Designing a nanobody against flagellin N-methylase

Our target was flagellin N-methylase from Desulfuromonadales, or possibly one domain of it.

Target sequence: MEDRQIWRRAKEAAEANYDRLSPATRARLDCLLELIMGLKEELFQLSSAAGSAHICRECGGRCCLNGKYHVSVLDLVAYRSAGVAPVMPDFDKAPLCPYGGAEGCLMPPRFRSLTCLIFNCELVDDRMEPCSRDRFNVCERELRGAVAMADDLLACRAGRALMLSCDG

Starting nanobody: QVQLQESGGGLVQAGGSLRLSCAASGSTYRLYRMDWDRQAPGKQRELVATINDLGLTDYADSVKGRFTISRDNAKNTVYLQMNSLKPEDTAVYYCNAFFLNPRGRLRHYWGQGTQVTVSS

Co-folded model of the target and the binder:
């Protein structure tokens, strides 16, 4: 109950911050978000090649670490930029991730948090081939840079956890 | 290389309290998250409480309001304060921890477990 209310307020605030941007700044942010979403898709594909989809089904969401606090203001803004309704969290799953489902994460890869895409559980990490790991590291570095630039454009704490963004 | 040592289990009457401790040693980097799981005989292991490196906590509904997870970073130790214990809390309680290596990769370790028995 309390978490649902916090989430709703934080979602509305994130959307309002995006909506108040000048058209020029918003256009720049939208382009940067397209890059961010593409990098997120690539990180997902590299993890998927290491078997992440099967591993996540077998563990029942155990490998989703703190998704409640990993989803950021910027992640919410990405949904709005793309015109896509955000995935609704289920806080009744606590202490497990509210965005987890029977088949794994309910969030499309392009909207997942940076942390969720780079923090591989040991089962996925141990199966990643060396060349894939090298590409993963490059994509991670580029994604962090792009997120930092997006944070600057929003002129707020866009990388801050959504659930903590309205505490001041 | 990481060892987790639980303590504080035992026998207690319903309505009583226990405090479990889990000390981590042998770590070469950062303790990211510590969880308490429990497993009653013939039942699946259940995640009960979690605390992350920012001190943020979450609990299973069955223990919310009765159990409190906390950490002492100076001692590299995590605690589970269990109040208002019920017979259905009887289980082996397992500490488990996630460590980040310098490259941001997670490693997951389990303790050996400590028995908690709550009698009527």
């Amino acid at each position: 109950m309390e978490d649902r209310q916090i989430w709703r307020r934080a979602k509305e605030a994130a959307e309002a911050n995006y909506d108040r941007l000048s058209p020029a700044t918003r256009a720049r942010l939208d382009c940067l978000l397209e890059l961010i979403m593409g990098l997120k898709e690539e990180l997902f594909q590299l993890s998927s090649a290491a078997g992440s989809a099967h591993i996540c089904r077998e563990c029942g969401g155990r490998c989703c670490l703190n998704g409640k606090y990993h989803v950021s203001v910027l992640d919410l803004v990405a949904y709005r930029s793309a015109g896509v309704a955000p995935v609704m969290p289920d806080f009744d799953k606590a202490p497990l991730c509210p965005y987890g489902g029977a088949e794994g994460c309910l969030m499309p890869p392009r909207f997942r948090s940076l942390t969720c895409l780079i923090f591989n559980c040991e089962l996925v990490d141990d199966r990643m081939e060396p060349c894939s790991r090298d590409r993963f590291n490059v994509c991670e570095r580029e994604l962090r840079g792009a997120v930092a630039m997006a944070d600057d454009l929003l002129a707020c704490r866009a990388g801050r956890a959504l659930m903590l963004s309205c505490d001041g | 290389q990481v060892q987790l040592q639980e303590s504080g289990g035992g026998l207690v009457q319903a309505g009583g309290s226990l405090r479990l401790s889990c000390a981590a040693s042998g770590s070469t980097y950062r303790l990211y998250r510590m969880d308490w799981d429990r497993q009653a005989p013939g039942k699946q292991r259940e995640l009960v409480a979690t605390i992350n490196d920012l001190g943020l906590t979450d609990y299973a509904d069955s223990v919310k309001g009765r159990f409190t997870i906390s950490r002492d970073n100076a001692k590299n130790t995590v605690y589970l304060q269990m109040n208002s214990l019920k017979p259905e809390d009887t289980a082996v309680y397992y500490c488990n921890a996630f460590f980040l290596n310098p490259r941001g990769r997670l490693r997951h370790y389990w303790g050996q477990g400590t028995q908690v028995t709550v009698s009527s």

The site on the target spanned loops and helices, mainly R62 to H70, the region around P95, and I118 to D125. It mixed charged side chains with hydrophobic ones such as L65 and F119. Numbering ran sequentially along each chain, without an antibody scheme. Every structure and every change in binding came from computation rather than measurement. Each candidate was built from the best design so far, which we called the parent.

1. We began with L to I at position 56, F to N at position 98 and G to L at position 104. L56 had rested against target Y69 and L164, while F98 grazed target R62 and G104 grazed I118 and F119. Our model estimated that these substitutions greatly diminished binding. It could not place the candidate reliably, so no contacts were available to explain the loss.

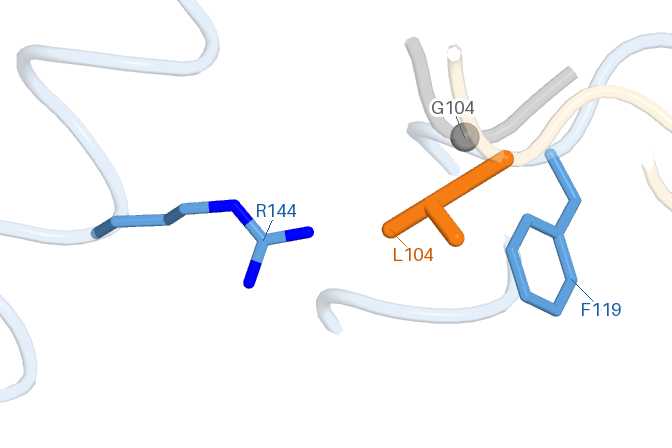
G to L at position 104 beside target F119 and R144, with the old residue gray, the new one orange and target residues blue. Each close-up shows one of several predicted models, with close polar atoms joined by dashes; the text goes by what most predictions agree on, which may be fewer bonds.

2. Next we evaluated Y to L at position 32, R to E at position 33 and R to Q at position 107. Y32 had hydrogen-bonded to target N66 and H70 and touched F119; R33 had met target L65, and R107 target E122. This candidate was predicted to bind far more weakly than the parent, with no dependable placement. Losing tyrosine's hydrogen bonds may have contributed.

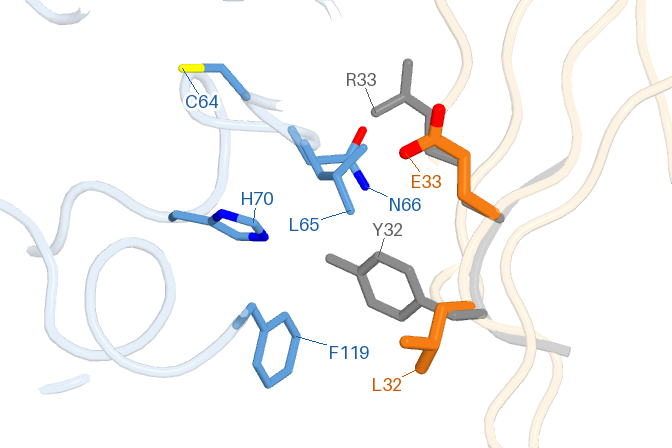
R to E at position 33 and Y to L at position 32, overlaid on the parent's pose near target L65, N66, H70 and F119.

3. This candidate combined R to N at position 33, R to S at position 105 and L to I at position 106. R33 had touched target L65, R105 had salt-bridged target D125 and hydrogen-bonded to N137, and L106 had leaned on target F119. The predicted effect was favorable, and this became the parent. N33 kept the contact with target L65 and added a hydrogen bond to N66. S105 still touched target D125 but lost both polar bonds, while I106 paired its backbone with those of target N120 and E122. The new bonds plausibly outweighed the costs, which also included binder N96 releasing target R62 and binder D61 approaching the like-charged target D92.

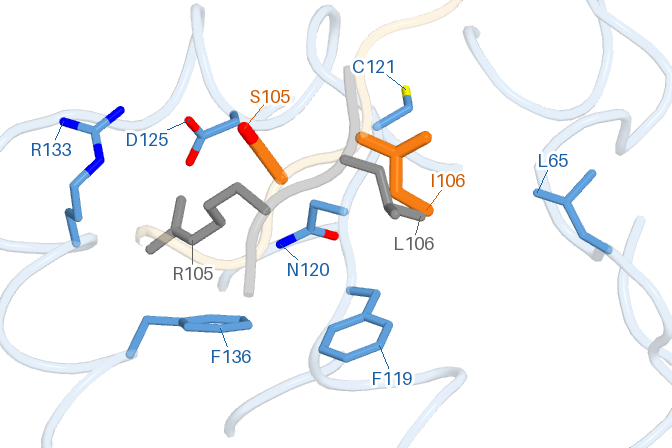
R to S at position 105 and L to I at position 106, near target F119, N120 and D125.

4. Then came Y to F at position 32, N to D at position 52 and N to A at position 96. In the new parent, Y32 lay against target L65 and N52 against target N66, while N96 only brushed target R62. Our model estimated a steep fall in binding and found no convincing arrangement. All three substitutions removed hydrogen-bond donors, but their effects could not be separated.

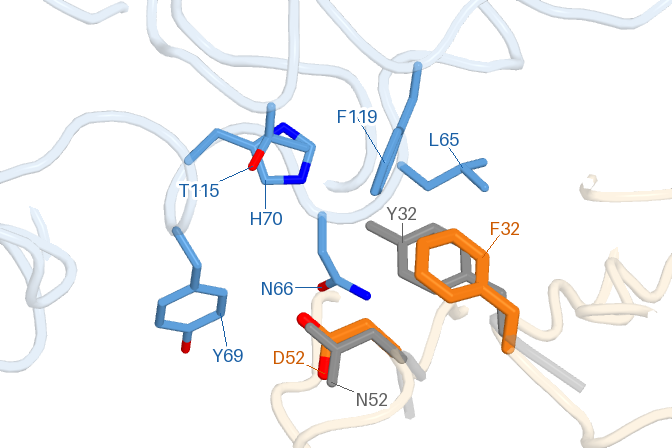
Y to F at position 32 and N to D at position 52, overlaid on the parent's pose near target L65, N66 and H70.

5. We evaluated N to H at position 33 with S to Y at position 105. N33 had engaged target L65 and N66, and S105 had touched target D125. Predicted binding was far weaker than the parent's, and the orientation was uncertain. Rings may have fitted poorly where small polar side chains had sat.

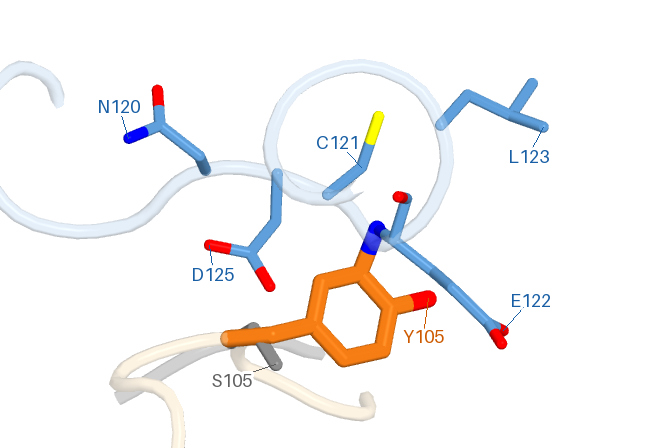
S to Y at position 105, near target N120, E122 and D125.

6. Here the substitutions were Y to S at position 32 and T to F at position 57. Y32 had contacted target L65, while T57 had skimmed target N66, K68 and Y69. The prediction was strongly unfavorable, with no trustworthy complex. Serine may have been too short to replace the ring's packing, though the added phenylalanine could also have interfered.

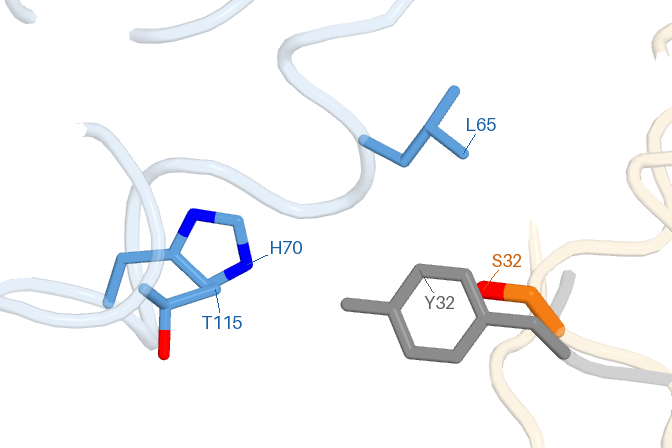
Y to S at position 32, overlaid on the parent's pose near target L65, H70 and T115.

7. The next pair was Y to T at position 32 and F to Y at position 98. Both original rings had rested on target L65. Our model estimated that the pair diminished binding. Y98 kept that contact and added target C63, but T32 made no lasting contact, so the missing ring at 32 seemed the likelier cause.

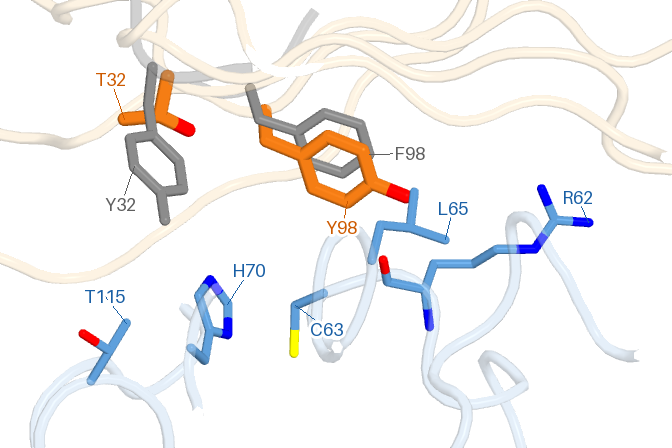
F to Y at position 98 and Y to T at position 32, near target R62, C63, L65 and H70.

8. We evaluated N to V at position 33 and S to N at position 105, replacing residues that had met target L65 and N66, and target D125, respectively. This candidate was expected to bind far more weakly, and had no settled placement. Valine's side chain could not hydrogen-bond to target N66, which offered one possible reason.

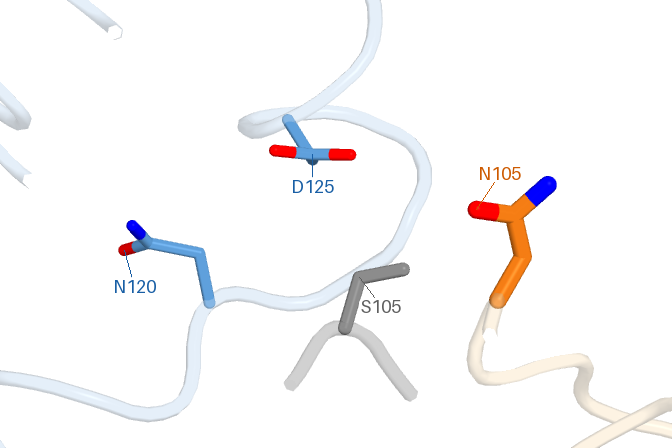
S to N at position 105, overlaid on the parent's pose near target N120 and D125.

9. This candidate carried D to V at position 58, F to W at position 98 and S to Q at position 105. D58 had salt-bridged target K68 and touched P95, near the like-charged D3; F98 had met target L65, and S105 target D125. The computed verdict was strongly unfavorable. Without a reliable structure, the missing charge at 58 remained just one suspect alongside two enlarged side chains.

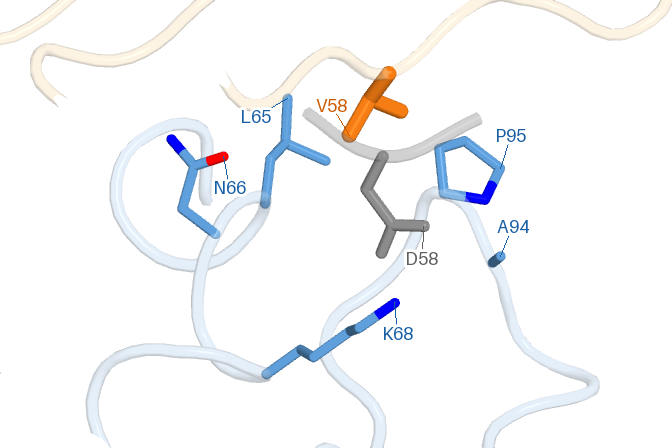
D to V at position 58, near target K68, A94 and P95.

10. We turned to G to N at position 104 and I to M at position 106. G104 had only grazed target I118, F119 and N120, while I106 had made backbone hydrogen bonds with target N120 and E122. Our model estimated that the pair boosted binding, and both were carried forward. N104 lay against target F119, paired backbones with N120 and hydrogen-bonded to E140. M106 kept the backbone bonds and reached target C63 and F119. Together they probably filled out the packing around the paired backbones, helped by methionine's flexible, unbranched chain.

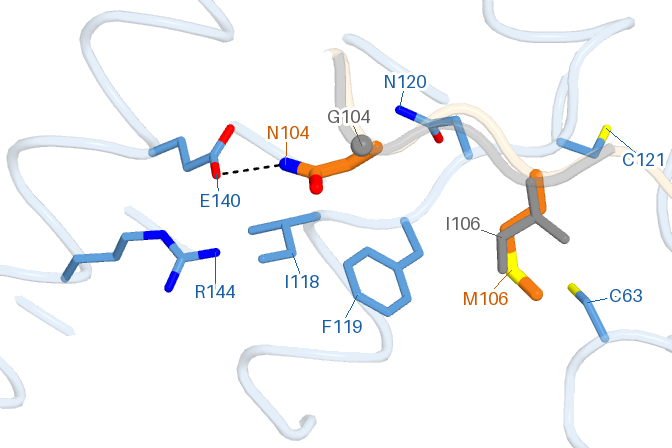
I to M at position 106 and G to N at position 104, near target C63, F119, N120 and E140.

11. We evaluated D to E at position 58 with Y to W at position 59. D58 had paired with target K68 and touched P95; Y59 had brushed target A94 and P95. Predicted binding was far weaker than the parent's. Yet E58 kept the salt bridge and packing, W59 remained peripheral, and binder Y32 gained a hydrogen bond to target N66. The contacts did not explain the drop.

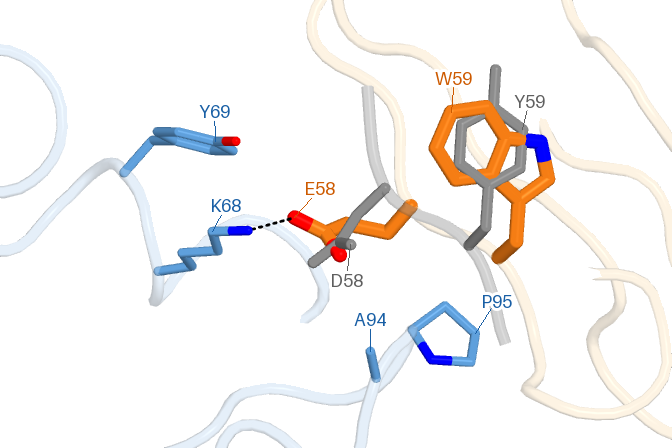
D to E at position 58 and Y to W at position 59, near target K68, Y69, A94 and P95.

12. Next came D to Y at position 58 and R to K at position 107. The old residues had formed salt bridges with target K68 and E122, respectively. The prediction was strongly unfavorable, with no clear binding geometry. Lysine preserved the charge at 107, so losing the acid at 58 was a plausible, though unproven, cause.

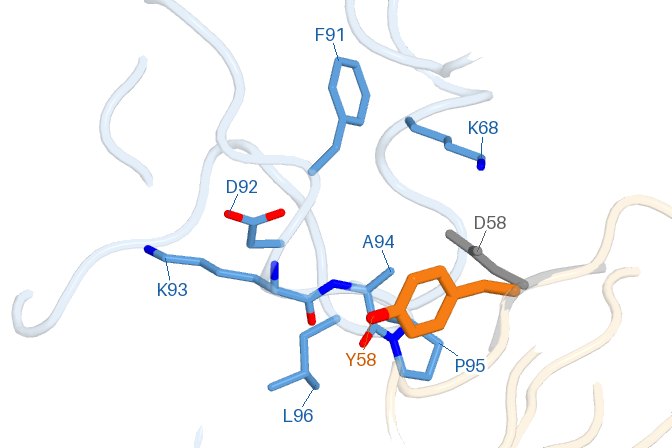
D to Y at position 58, overlaid on the parent's pose near target K68, A94 and P95.

13. This candidate paired Y to N at position 29 with D to E at position 58. Y29 had made no persistent contact, while D58 had engaged target K68 and P95. Our model estimated that binding improved, giving us a new parent. N29 also made no persistent contact. E58 kept both partners and added a hydrogen bond to target Y69, though it stayed near D3. Binder Y32 and N52 gained hydrogen bonds to target N66, and binder L47 reached target R62, while L56 lost target L164 and N104 lost its bond to target E140. Glutamate's reach may have helped, but candidate 11 had carried it too, suggesting that W59 had hurt there, N29 helped here, or both.

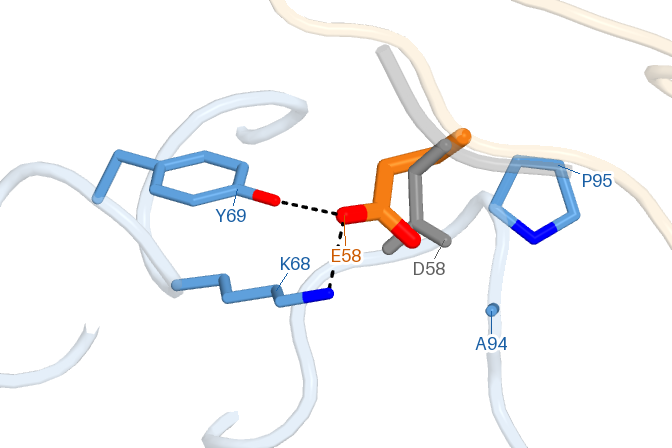
D to E at position 58, near target K68, Y69, A94 and P95.

14. We evaluated N to T at position 33 with Y to W at position 59. N33 had touched target L65 and hydrogen-bonded to N66; Y59 had skimmed target A94 and P95. This candidate was predicted to bind far more weakly. W59 stayed marginal, T33 scarcely reached target N66, and binder Y32 and N52 lost their bonds to it as well. Losing that network probably mattered, although W59 could have shared the blame.

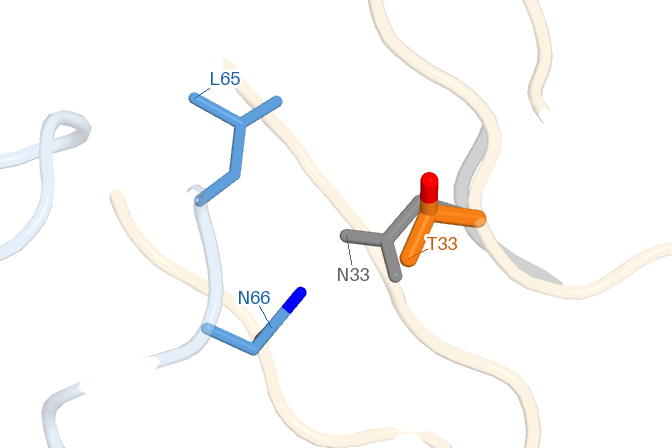
N to T at position 33, near target L65 and N66.

15. Then came Y to R at position 59 and R to P at position 107. Y59 had grazed target A94 and P95, and R107 had salt-bridged target E122. The computed effect was strongly unfavorable. R59 remained peripheral, P107 hardly met target E122, and binder Y32 lost its hold on target N66 and F119. Proline removed the charge and may have distorted the neighboring backbone, though its effect was not isolated.

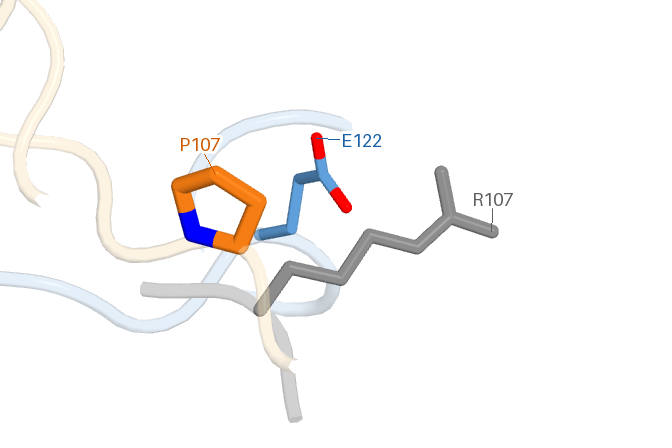
R to P at position 107, near target E122.

16. This candidate had N to W at position 33 and S to L at position 105. N33 had engaged target L65 and N66; S105 had touched target D125 and hydrogen-bonded to the backbone of E122. Our model estimated that binding fell sharply, and it offered no credible complex. Bulky hydrophobic side chains probably suited one or both polar spots poorly.

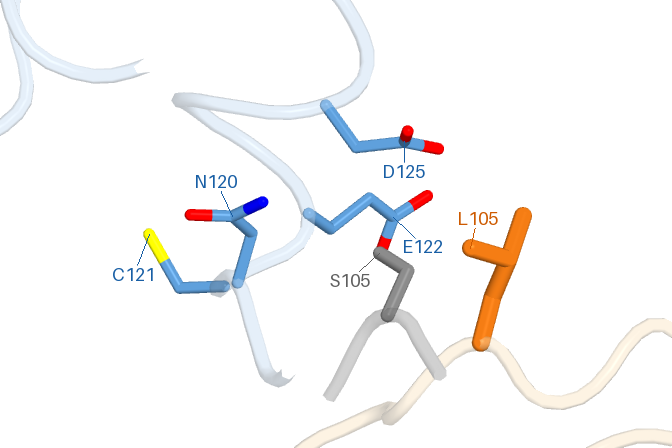
S to L at position 105, overlaid on the parent's pose near target N120, E122 and D125.

The best design was candidate 13, predicted to bind far better than the starting nanobody, with a confidently modelled interface. It had acquired N29, N33, E58, N104, S105 and M106.

Final sequence: QVQLQESGGGLVQAGGSLRLSCAASGSTNRLYNMDWDRQAPGKQRELVATINDLGLTEYADSVKGRFTISRDNAKNTVYLQMNSLKPEDTAVYYCNAFFLNPRNSMRHYWGQGTQVTVSS

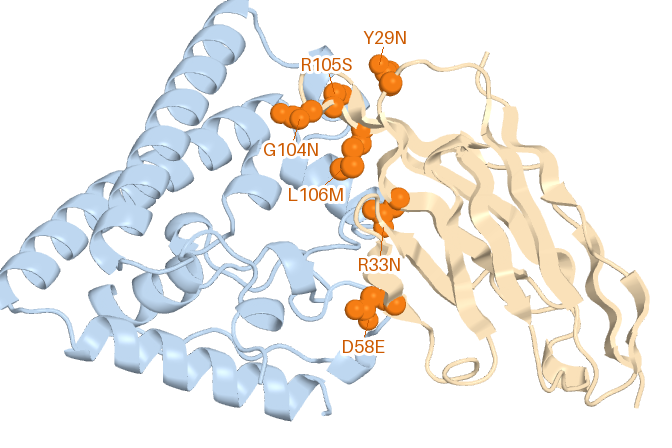
The final complex, with the target pale blue, the binder pale orange and side chains that differ from the start as orange spheres.

So what did this target want? In the binder's CDR3 loop, the predictions favored backbone pairing with target N120 and E122, supported by N104 and a flexible, hydrophobic M106 against target F119, a small polar S105, and a positive R107 facing target E122. Around target N66, they favored hydrogen bonds from binder Y32, N33 and N52, with an aromatic residue at 98 covering target L65. They also favored acids opposite the target's positive charges: binder E58 at target K68, and binder D35 and D37, never varied, at target R62.

The predictions disfavored candidates that replaced binder Y32, N33, S105 or R107, removed the acid at 58, or altered Y59 despite its light contact. Because substitutions always came in groups, these preferences described combinations more firmly than any single residue.